# A helical minibinder against a bifunctional nuclease family protein

A tyrosine on one of the target's helices offered an aromatic face to the binder, with a proline and a valine nearby. Around this patch lay exposed backbone, a lysine-bearing loop and an acidic helix. The target was a bifunctional nuclease family protein from a Bacillota bacterium, possibly just one domain of it.

Target: MIPVKVREVVLDQVQNPLLLLVDIEESMVLPIGIGFWEAQAIVLKLQGHVPPRPLTHDLFKALCSHLGASVEKVIINDIRKSTFFAEIYLTNSAQQEVVVDARPSDAVALALTVGCPIYITKNVAAYTVSIKDLLEEQKKEPSGFGEPDEGGPHLH

Starting binder, 93 residues: MSEAERRVERIIEEAERLFREAEEVVRRLERNPRDPELLRRAQRLKVRVVMALNLLQKEAEAGGVEISEEKDEEFERLAKSIHERINRAKAQQ

The two are predicted to dock like this:
């Protein structure tokens, strides 16, 4: 297991939110495409904003607490159908380990909410890249994919 | 075919093209593992592959489009192969 932390949420080339998970040394980043609603939840947690009503993941934390369960860790464990999967590890009131399948966005938002560690597996690490290279690639304007020159004649 | 299915198919084709290009560069890199320009090219292509796969997941999900198990497994194998071979070359520099 490789420990990671949330670095930020950015927009990709088509304005979709992209969650950036970095290793502790901040040498490599795992980019994960997420939904807008999940991105808002994560950004609010990163910024330390306390909304007047609990968000969904705050509610989940409260329910776990009232039921005597604690969230121990989150693992981003594999990719299937081009989708990363996550596991939420809990200890219930009987001190039994419970594993819940989740979207990475929800698992990460919960981890930020409860303050538990986040890990990725070695299989998932295959999708990590240099953060410098990722941010450079995101700055490129999509100019119709495959156009060779910015000043060349328009062929369409 | 629906508009969402056409978008997903275009992304699959782009990912396939990027994997072919990455394979070509990585084969050259394996023959010249201390070449810093080949390493940089391979790493940039890996970013484009990873971003294409993220876009594929997003568009398929949004459009309710199923991606075949065979294609998913193929892309997973290719991504893991490219990653390991780039890391092997990087360790030799």
């Amino acid at each position: 297991m490789i420990p990671v932390k949330v670095r930020e949420v950015v927009l990709d080339q088509v304005q979709n939110p992209l969650l950036l998970l970095v290793d502790i040394e901040e040498s490599m980043v795992l980019p994960i495409g997420i939904g807008f609603w999940e991105a808002q939840a994560i950004v609010l947690k990163l910024q330390g904003h306390v909304p007047p009503r609990p968000l969904t993941h705050d509610l989940f934390k409260a329910l776990c607490s009232h039921l005597g369960a604690s969230v121990e860790k989150v693992i981003i464990n594999d990719i299937r159908k081009s989708t990363f999967f996550a596991e939420i590890y809990l200890t219930n009131s009987a001190q039994q380990e419970v594993v819940v399948d989740a979207r990475p966005s929800d698992a990460v938002a919960l981890a930020l909410t409860v303050g538990c560690p986040i890990y990725i597996t070695k299989n998932v690490a295959a999708y990590t890249v240099s953060i410098k290279d990722l941010l450079e690639e995101q700055k490129k304007e999509p100019s119709g994919f495959g156009e060779p020159d910015e000043g060349g004649p328009h062929l369409h | 075919m629906s508009e969402a299915e056409r978008r997903v198919e275009r992304i699959i084709e782009e990912a396939e093209r990027l994997f072919r290009e990455a394979e070509e560069v990585v084969r050259r890199l394996e023959r010249n593992p201390r070449d810093p320009e080949l390493l940089r090219r391979a790493q940039r292509l890996k970013v484009r592959v990873v971003m294409a796969l993220n876009l594929l997941q997003k568009e398929a999900e949004a459009g309710g489009v199923e991606i075949s198990e065979e294609k998913d497994e193929e892309f997973e194998r290719l991504a893991k192969s490219i990653h390991e071979r780039i890391n092997r070359a990087k360790a030799q520099q």

Every structure and binding outcome here was computed, not measured.

The binder's second helix crossed target Pro31, Tyr127 and Val129, while its third ran past target Lys81 and Ala126. All changes were to the binder, and each mutant was compared with the template, the best design up to that point.

## 1. E21Q + M51L + A52K + K80Q

With E21Q + M51L + A52K + K80Q, the modelled interaction got stronger. On helix 2, Met51 had packed against target Leu18, Pro31 and Leu134, whereas Leu51 lay against Leu134 and Glu137. On helix 3, Gln80 kept the lysine's contact with target Ala126 and formed a hydrogen bond to the backbone of Asn123. Positions 21 and 52 made no lasting contact before or after. Binder Asp72 gained packing on target Arg80 but lost a hydrogen bond to Ser82.

The new backbone bond and the repacked leucine were plausible contributors, though neither was isolated. This mutant became the template.

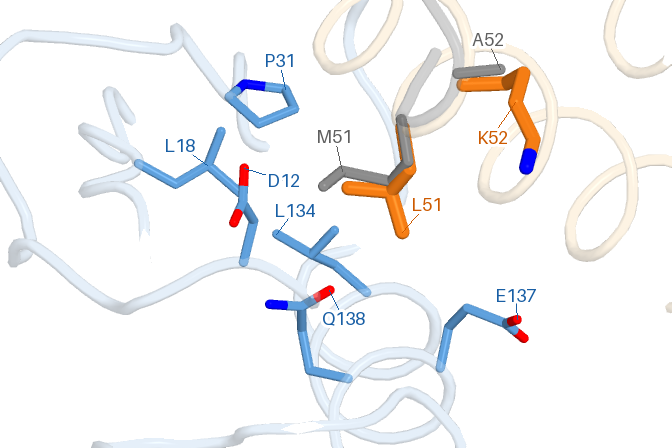
M51L and A52K near target Leu18, Pro31, Leu134 and Glu137, with old side chains in gray, new ones in orange and target residues in blue. These views use one predicted model apiece and draw its polar contacts as dashes; the text counts only contacts that most of the models share.

## 2. L51N + N54M

L51N + N54M made the modelled interaction much weaker. Asn51 only grazed target Leu134 and Glu137, where leucine had packed. Binder Asn54 had hydrogen-bonded to the backbone of target Pro31 and Gly33; methionine, lacking an amide, merely rested on Pro31. The pair apparently put polar and hydrophobic groups each in the other's place. The template stayed.

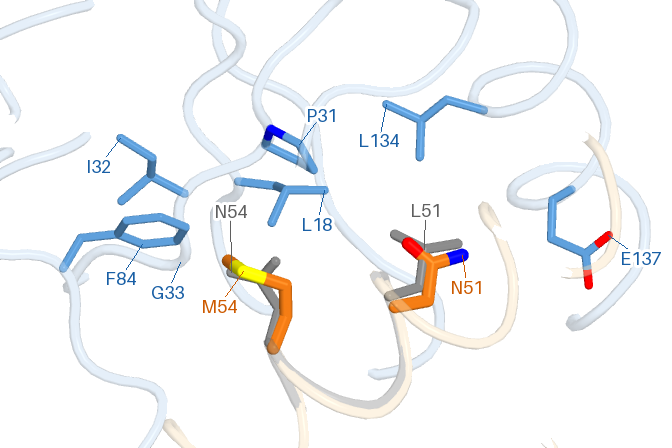
N54M and L51N beside target Pro31, Gly33, Leu134 and Glu137.

## 3. R40Q + A79M

The modelled interaction strengthened with R40Q + A79M. Arg40, on helix 2, had no stable partner, but Gln40 hydrogen-bonded to target Asp133. On helix 3, Ala79 had touched only target Tyr127, and the longer methionine covered Ala126 as well, a surface suited to a flexible nonpolar chain. Binder Ile67 also settled against target Lys81, while Asp72 lost its bond to the Ser82 backbone. Either change could have helped, and both were carried forward.

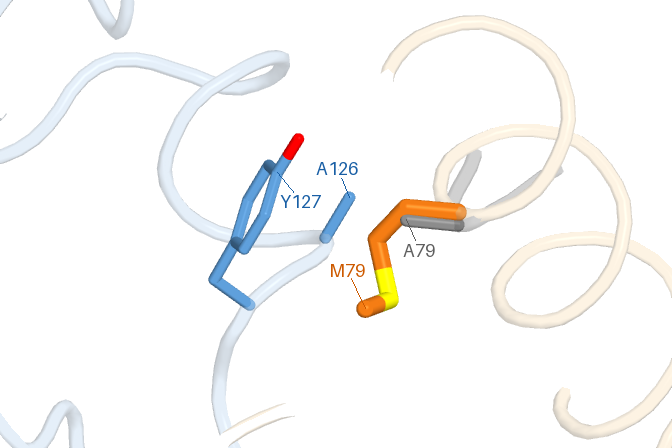
A79M next to target Ala126 and Tyr127.

## 4. L56M + Q80N

L56M + Q80N weakened the modelled interaction. Asparagine is one carbon shorter than glutamine, which probably explained why Asn80 no longer bonded to the backbone of target Asn123. Met56, on helix 2, gave up the leucine's faint contact with target Ser82. Binder Ile67 and Asp72 also stopped packing on target Lys81 and Arg80, respectively. Neither change was kept.

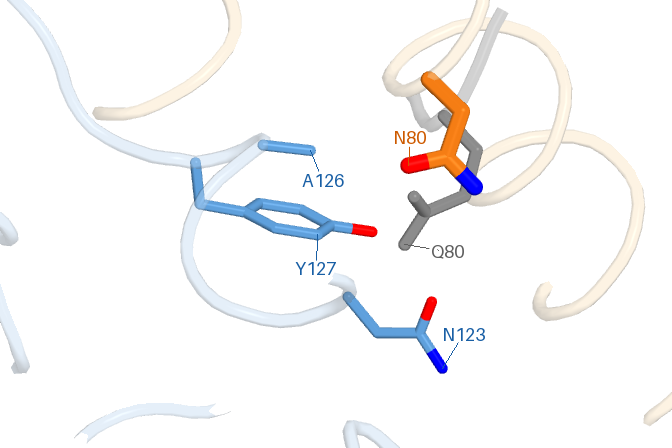
Q80N facing target Asn123, Ala126 and Tyr127.

## 5. K58R + E69V

For K58R + E69V, the modelled interaction came out weaker. Arg58, on helix 2, reproduced the lysine's packing on target Asn16 and its bond to the Ile34 backbone. Val69, on helix 3, lost the glutamate's marginal contact with target Lys81, and binder Ile67 slipped off that lysine. These small differences did not clearly explain the result, and the template was retained.

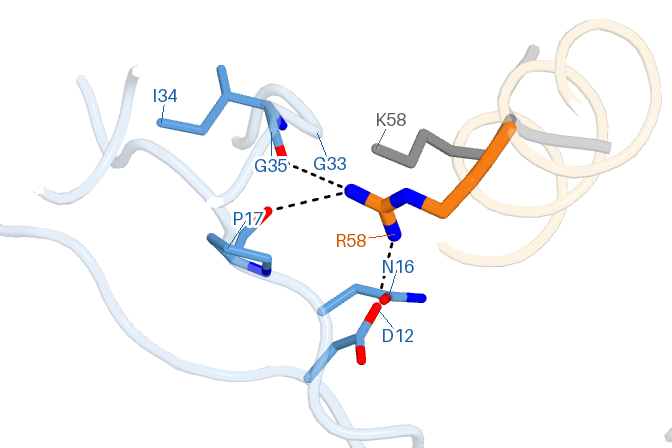
K58R near target Asn16, Gly33 and Ile34.

## 6. K46I + Q57Y

K46I + Q57Y gave a far weaker modelled interaction. Lys46, on helix 2, had hydrogen-bonded to the backbone of target Ala126 and Thr128 and packed on Val129. Isoleucine has no side-chain donor for backbone carbonyls, and it hardly reached Val129. Tyr57 packed on target Ser82 and Thr83, as glutamine had.

Binder Asp72 regained bonds to target Ser82, but packing by Ile67, Asp72 and Met79 was reduced. Losing the lysine seemed the likelier cause, although the bulky tyrosine could not be excluded. The mutant was dropped.

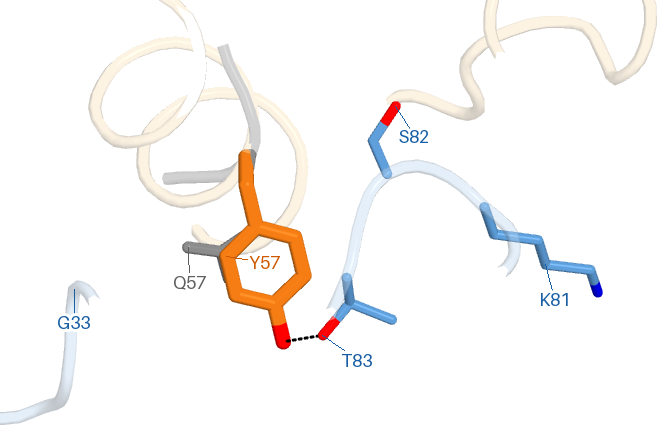
Q57Y beside target Lys81, Ser82 and Thr83.

## 7. L55I + L56A + F75Y + K90Q

The modelled interaction fell sharply with L55I + L56A + F75Y + K90Q. The binder took a different pose, in which Ile55 packed on target Asn16 and Leu18. The light contacts of binder Leu56 with target Ser82, Phe75 with Tyr127 and Lys90 with Met28 all disappeared. These residues had been peripheral, so they may have mattered more for holding the binder's helices in shape. Nothing was carried forward.

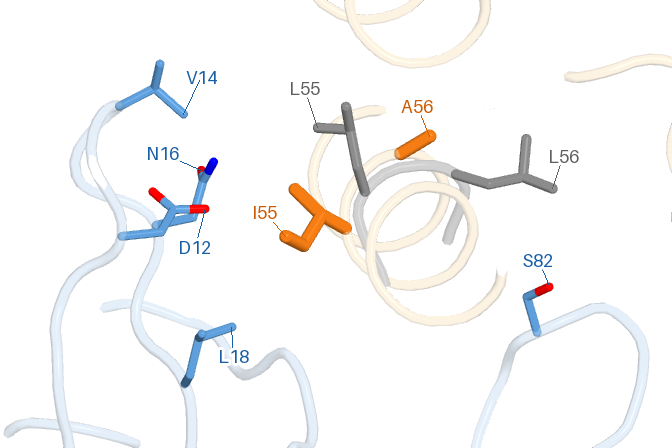
L55I and L56A with target Val14, Asn16, Leu18 and Ser82.

## 8. Q40F + R48T + F75N + E76F

Q40F + R48T + F75N + E76F left the modelled interaction weaker. Phe40 could not replace the glutamine's hydrogen bond to target Asp133. Thr48 and Asn75 stayed at the fringe, near target Glu137 and Tyr127. Phe76 packed on target Asn123 and Tyr127, and binder Gln80 on Ala126, while Asp72 came off target Arg80. The added packing evidently did not offset the rest, and the template stood.

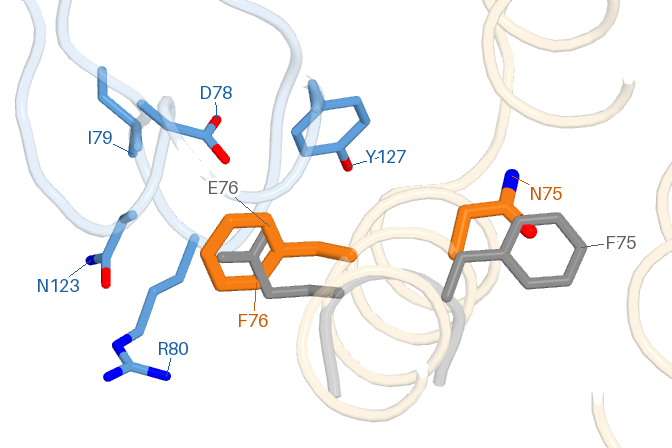
E76F and F75N near target Ile79, Asn123 and Tyr127.

## 9. I67M + H83R

With I67M + H83R, the modelled interaction weakened greatly. In the binder's loop, Met67 only brushed target Lys81 and Ser82, where the branched isoleucine had packed on Lys81. Arg83, on helix 3, still lay on target Ala126, and binder Arg48 and Asn54 picked up packing on target Glu147 and Ile32. The contacts did not account for so large a loss. Both changes were discarded.

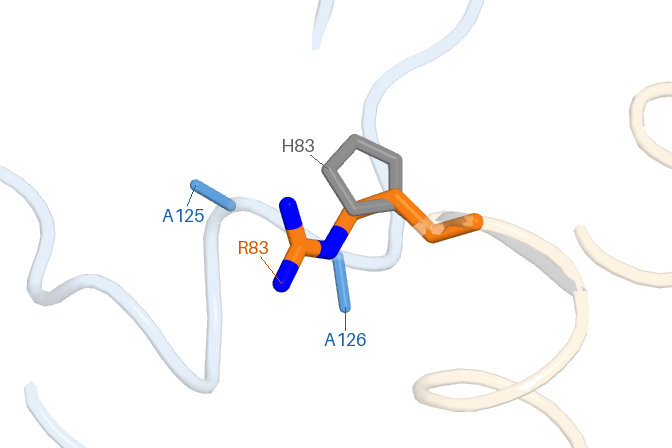
H83R by target Ala125 and Ala126, with the old binder laid onto the new pose.

## 10. K46Y + V50L + L51A + L55P

K46Y + V50L + L51A + L55P produced a much weaker modelled interaction. No reliable pose emerged, so new contacts could not be read. The changes removed the amine of Lys46, enlarged Val50 where it sat on target Pro31, Tyr127 and Val129, and trimmed Leu51 away from target Leu134. Proline also tends to break helices, and any of these could have disrupted the seating of helix 2. The template was unchanged.

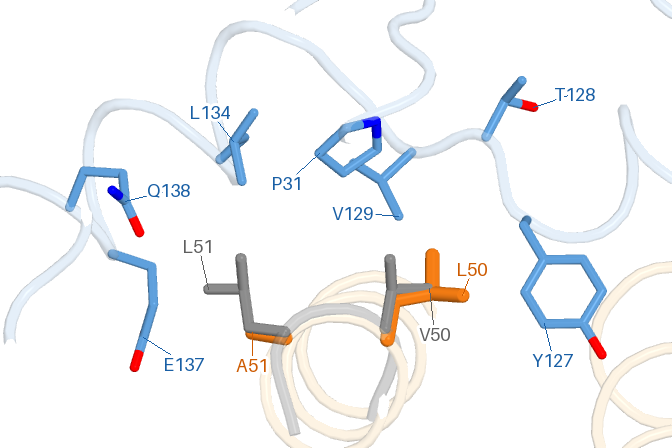
V50L and L51A near target Pro31, Tyr127, Val129 and Leu134, with the mutant laid onto the template's pose.

## 11. D72L + H83R

After D72L + H83R, the modelled interaction was far weaker. Asp72 had packed on target Arg80 and Lys81 and bonded to the Lys81 backbone, while Leu72 scarcely met Ser82. Arg83 remained on target Ala126. The pose shifted, costing binder Gln57 its contact with target Ser82, Lys58 its backbone bond and Ile67 its packing.

A carboxylate likely suited this basic loop better than a hydrocarbon, but H83R had also been part of an earlier large loss. The mutant was set aside.

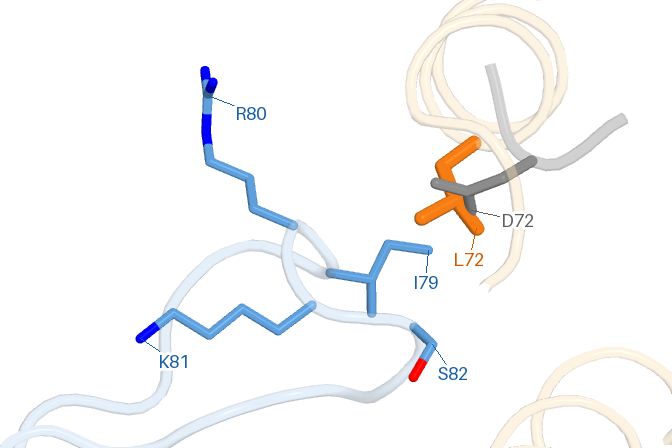
D72L against target Arg80, Lys81 and Ser82.

## 12. Q43M + E76Q

Q43M + E76Q made the modelled interaction stronger. Glu76 had made only glancing contacts, and in the starting design it had sat near the like-charged target Asp78. Gln76 removed that charge and hydrogen-bonded to the backbone of target Ile79, plausibly through the amide donor that glutamate lacks. Met43, on helix 2, only skimmed target Ser130 and Asp133. The contacts pointed to position 76 without isolating it, and this mutant became the template.

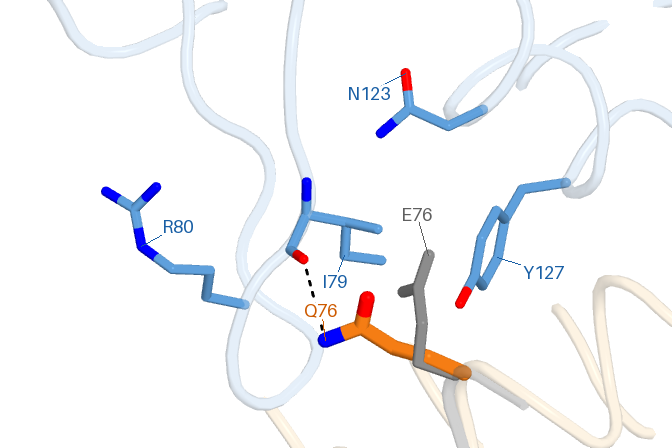
E76Q among target Ile79, Arg80, Asn123 and Tyr127.

## 13. R44I + F75Y

A weaker modelled interaction followed R44I + F75Y. Arg44, on helix 2, had formed a salt bridge with target Glu136, whereas Ile44 simply packed on Asp133. Tyr75 stayed marginal to target Tyr127. Binder Arg48 paired with target Glu137 but also approached the like-charged Lys140. Ile67 lost a backbone bond to target Lys81, and Met79 left target Ala126. The acidic helix seemed to prefer a positive residue at 44, and the template was kept.

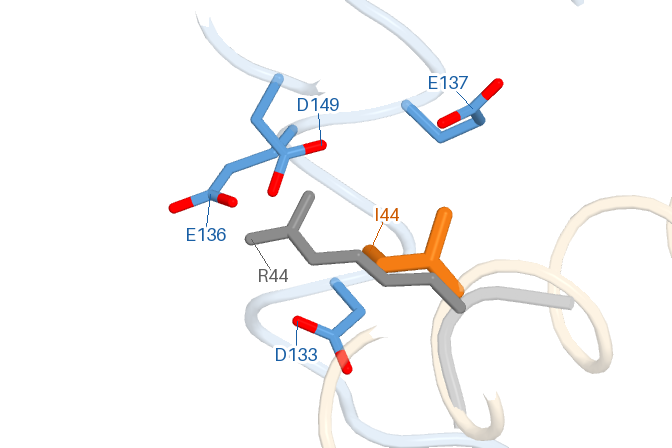
R44I opposite target Asp133, Glu136 and Glu137.

## 14. D72N + Q80N

The modelled interaction became much weaker with D72N + Q80N. Despite its similar shape, Asn72 lost the aspartate's hold on target Arg80 and Lys81. Asn80 again fell short of bonding to target Asn123. The pose moved, separating binder Ile67 from target Lys81 and Arg48 from Glu137. The loss exceeded that of the earlier Q80N mutant, suggesting that the charge at 72 mattered. Neither change was adopted.

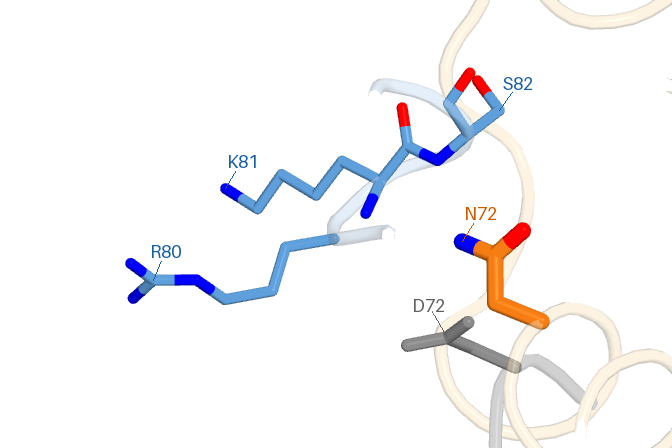
D72N beside target Arg80, Lys81 and Ser82.

## 15. M43F + V50A

M43F + V50A weakened the modelled interaction. Ala50 lost target Pro31 and barely reached Tyr127 and Val129, probably leaving the hydrophobic patch underfilled. Phe43 made only slight contact with target Asp133. Binder Leu53 gained packing on target Tyr127, apparently too little to compensate. The template stayed.

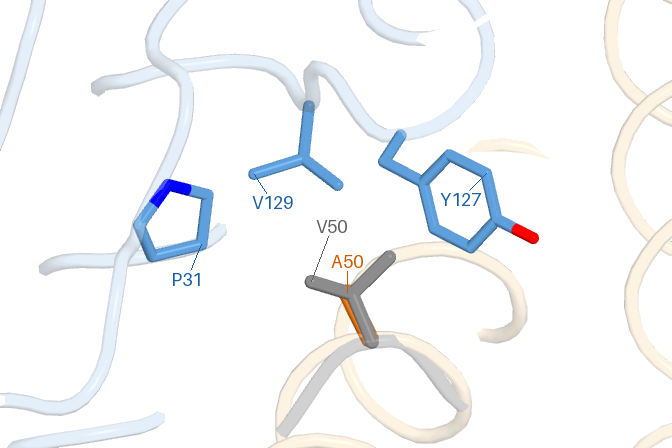
V50A over target Pro31, Tyr127 and Val129.

## 16. L56E + E69P

With L56E + E69P, the modelled interaction was about the same. Glu56 hydrogen-bonded to target Ser82, which leucine had only grazed. Pro69 lost a faint contact with target Lys81, and binder Ile67 lost its backbone bond there. Gains and losses may have cancelled; proline is also often tolerated near the start of a helix, as here. The template was not replaced.

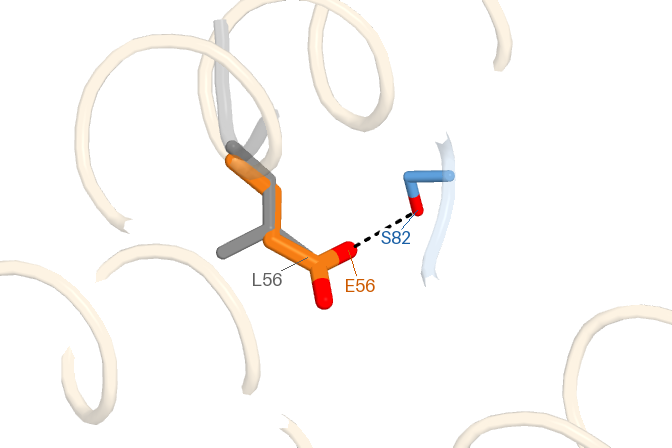
L56E next to target Ser82.

## 17. V50F + H83R

V50F + H83R left the modelled interaction far weaker. The binder found no dependable pose. Phenylalanine may have been too large for the space valine filled between target Pro31, Tyr127 and Val129. However, every mutant carrying H83R fared much worse, so the loss could not be assigned to position 50. This mutant was dropped.

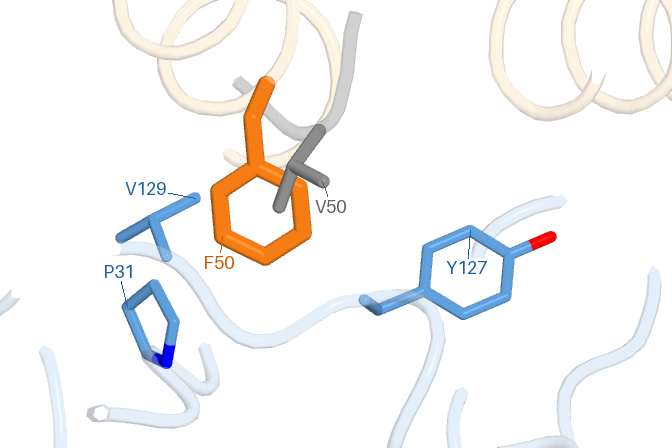
V50F at target Pro31, Tyr127 and Val129.

## The final design

Mutant 12 was the best overall, carrying E21Q + R40Q + Q43M + M51L + A52K + E76Q + A79M + K80Q. Its modelled interaction was far stronger than that of the starting binder, and its interface was predicted with confidence.

Final binder: MSEAERRVERIIEEAERLFRQAEEVVRRLERNPRDPELLQRAMRLKVRVVLKLNLLQKEAEAGGVEISEEKDEEFQRLMQSIHERINRAKAQQ

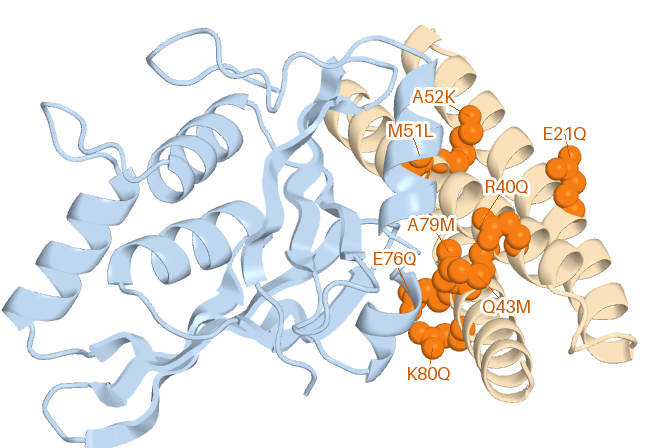
The final complex, with the target in pale blue, the binder in pale orange and side chains that differ from the start as orange spheres.

## What the target wanted

The predictions favored a closely fitted hydrophobic center: binder Val50 on target Pro31, Tyr127 and Val129, Val47 and Leu51 on target Leu134, and Met79 across target Ala126 and Tyr127.

Around it, they favored polar side chains able to reach the target's backbone. Binder Lys46 bonded to target Ala126 and Thr128, Asn54 to Pro31 and Gly33, Lys58 to Ile34, Gln76 to Ile79 and Gln80 to Asn123. At the edges, binder Glu66, Ile67 and a negatively charged Asp72 held the target's Lys81 loop, while binder Gln40 and Arg44 met target Asp133 and Glu136.

The predictions disfavored mutants that replaced these polar anchors with hydrophobic residues, shortened Gln80, neutralized Asp72, resized Val50, shrank Leu51 or put arginine in place of His83. Since changes always came in groups, each of these preferences remained an inference.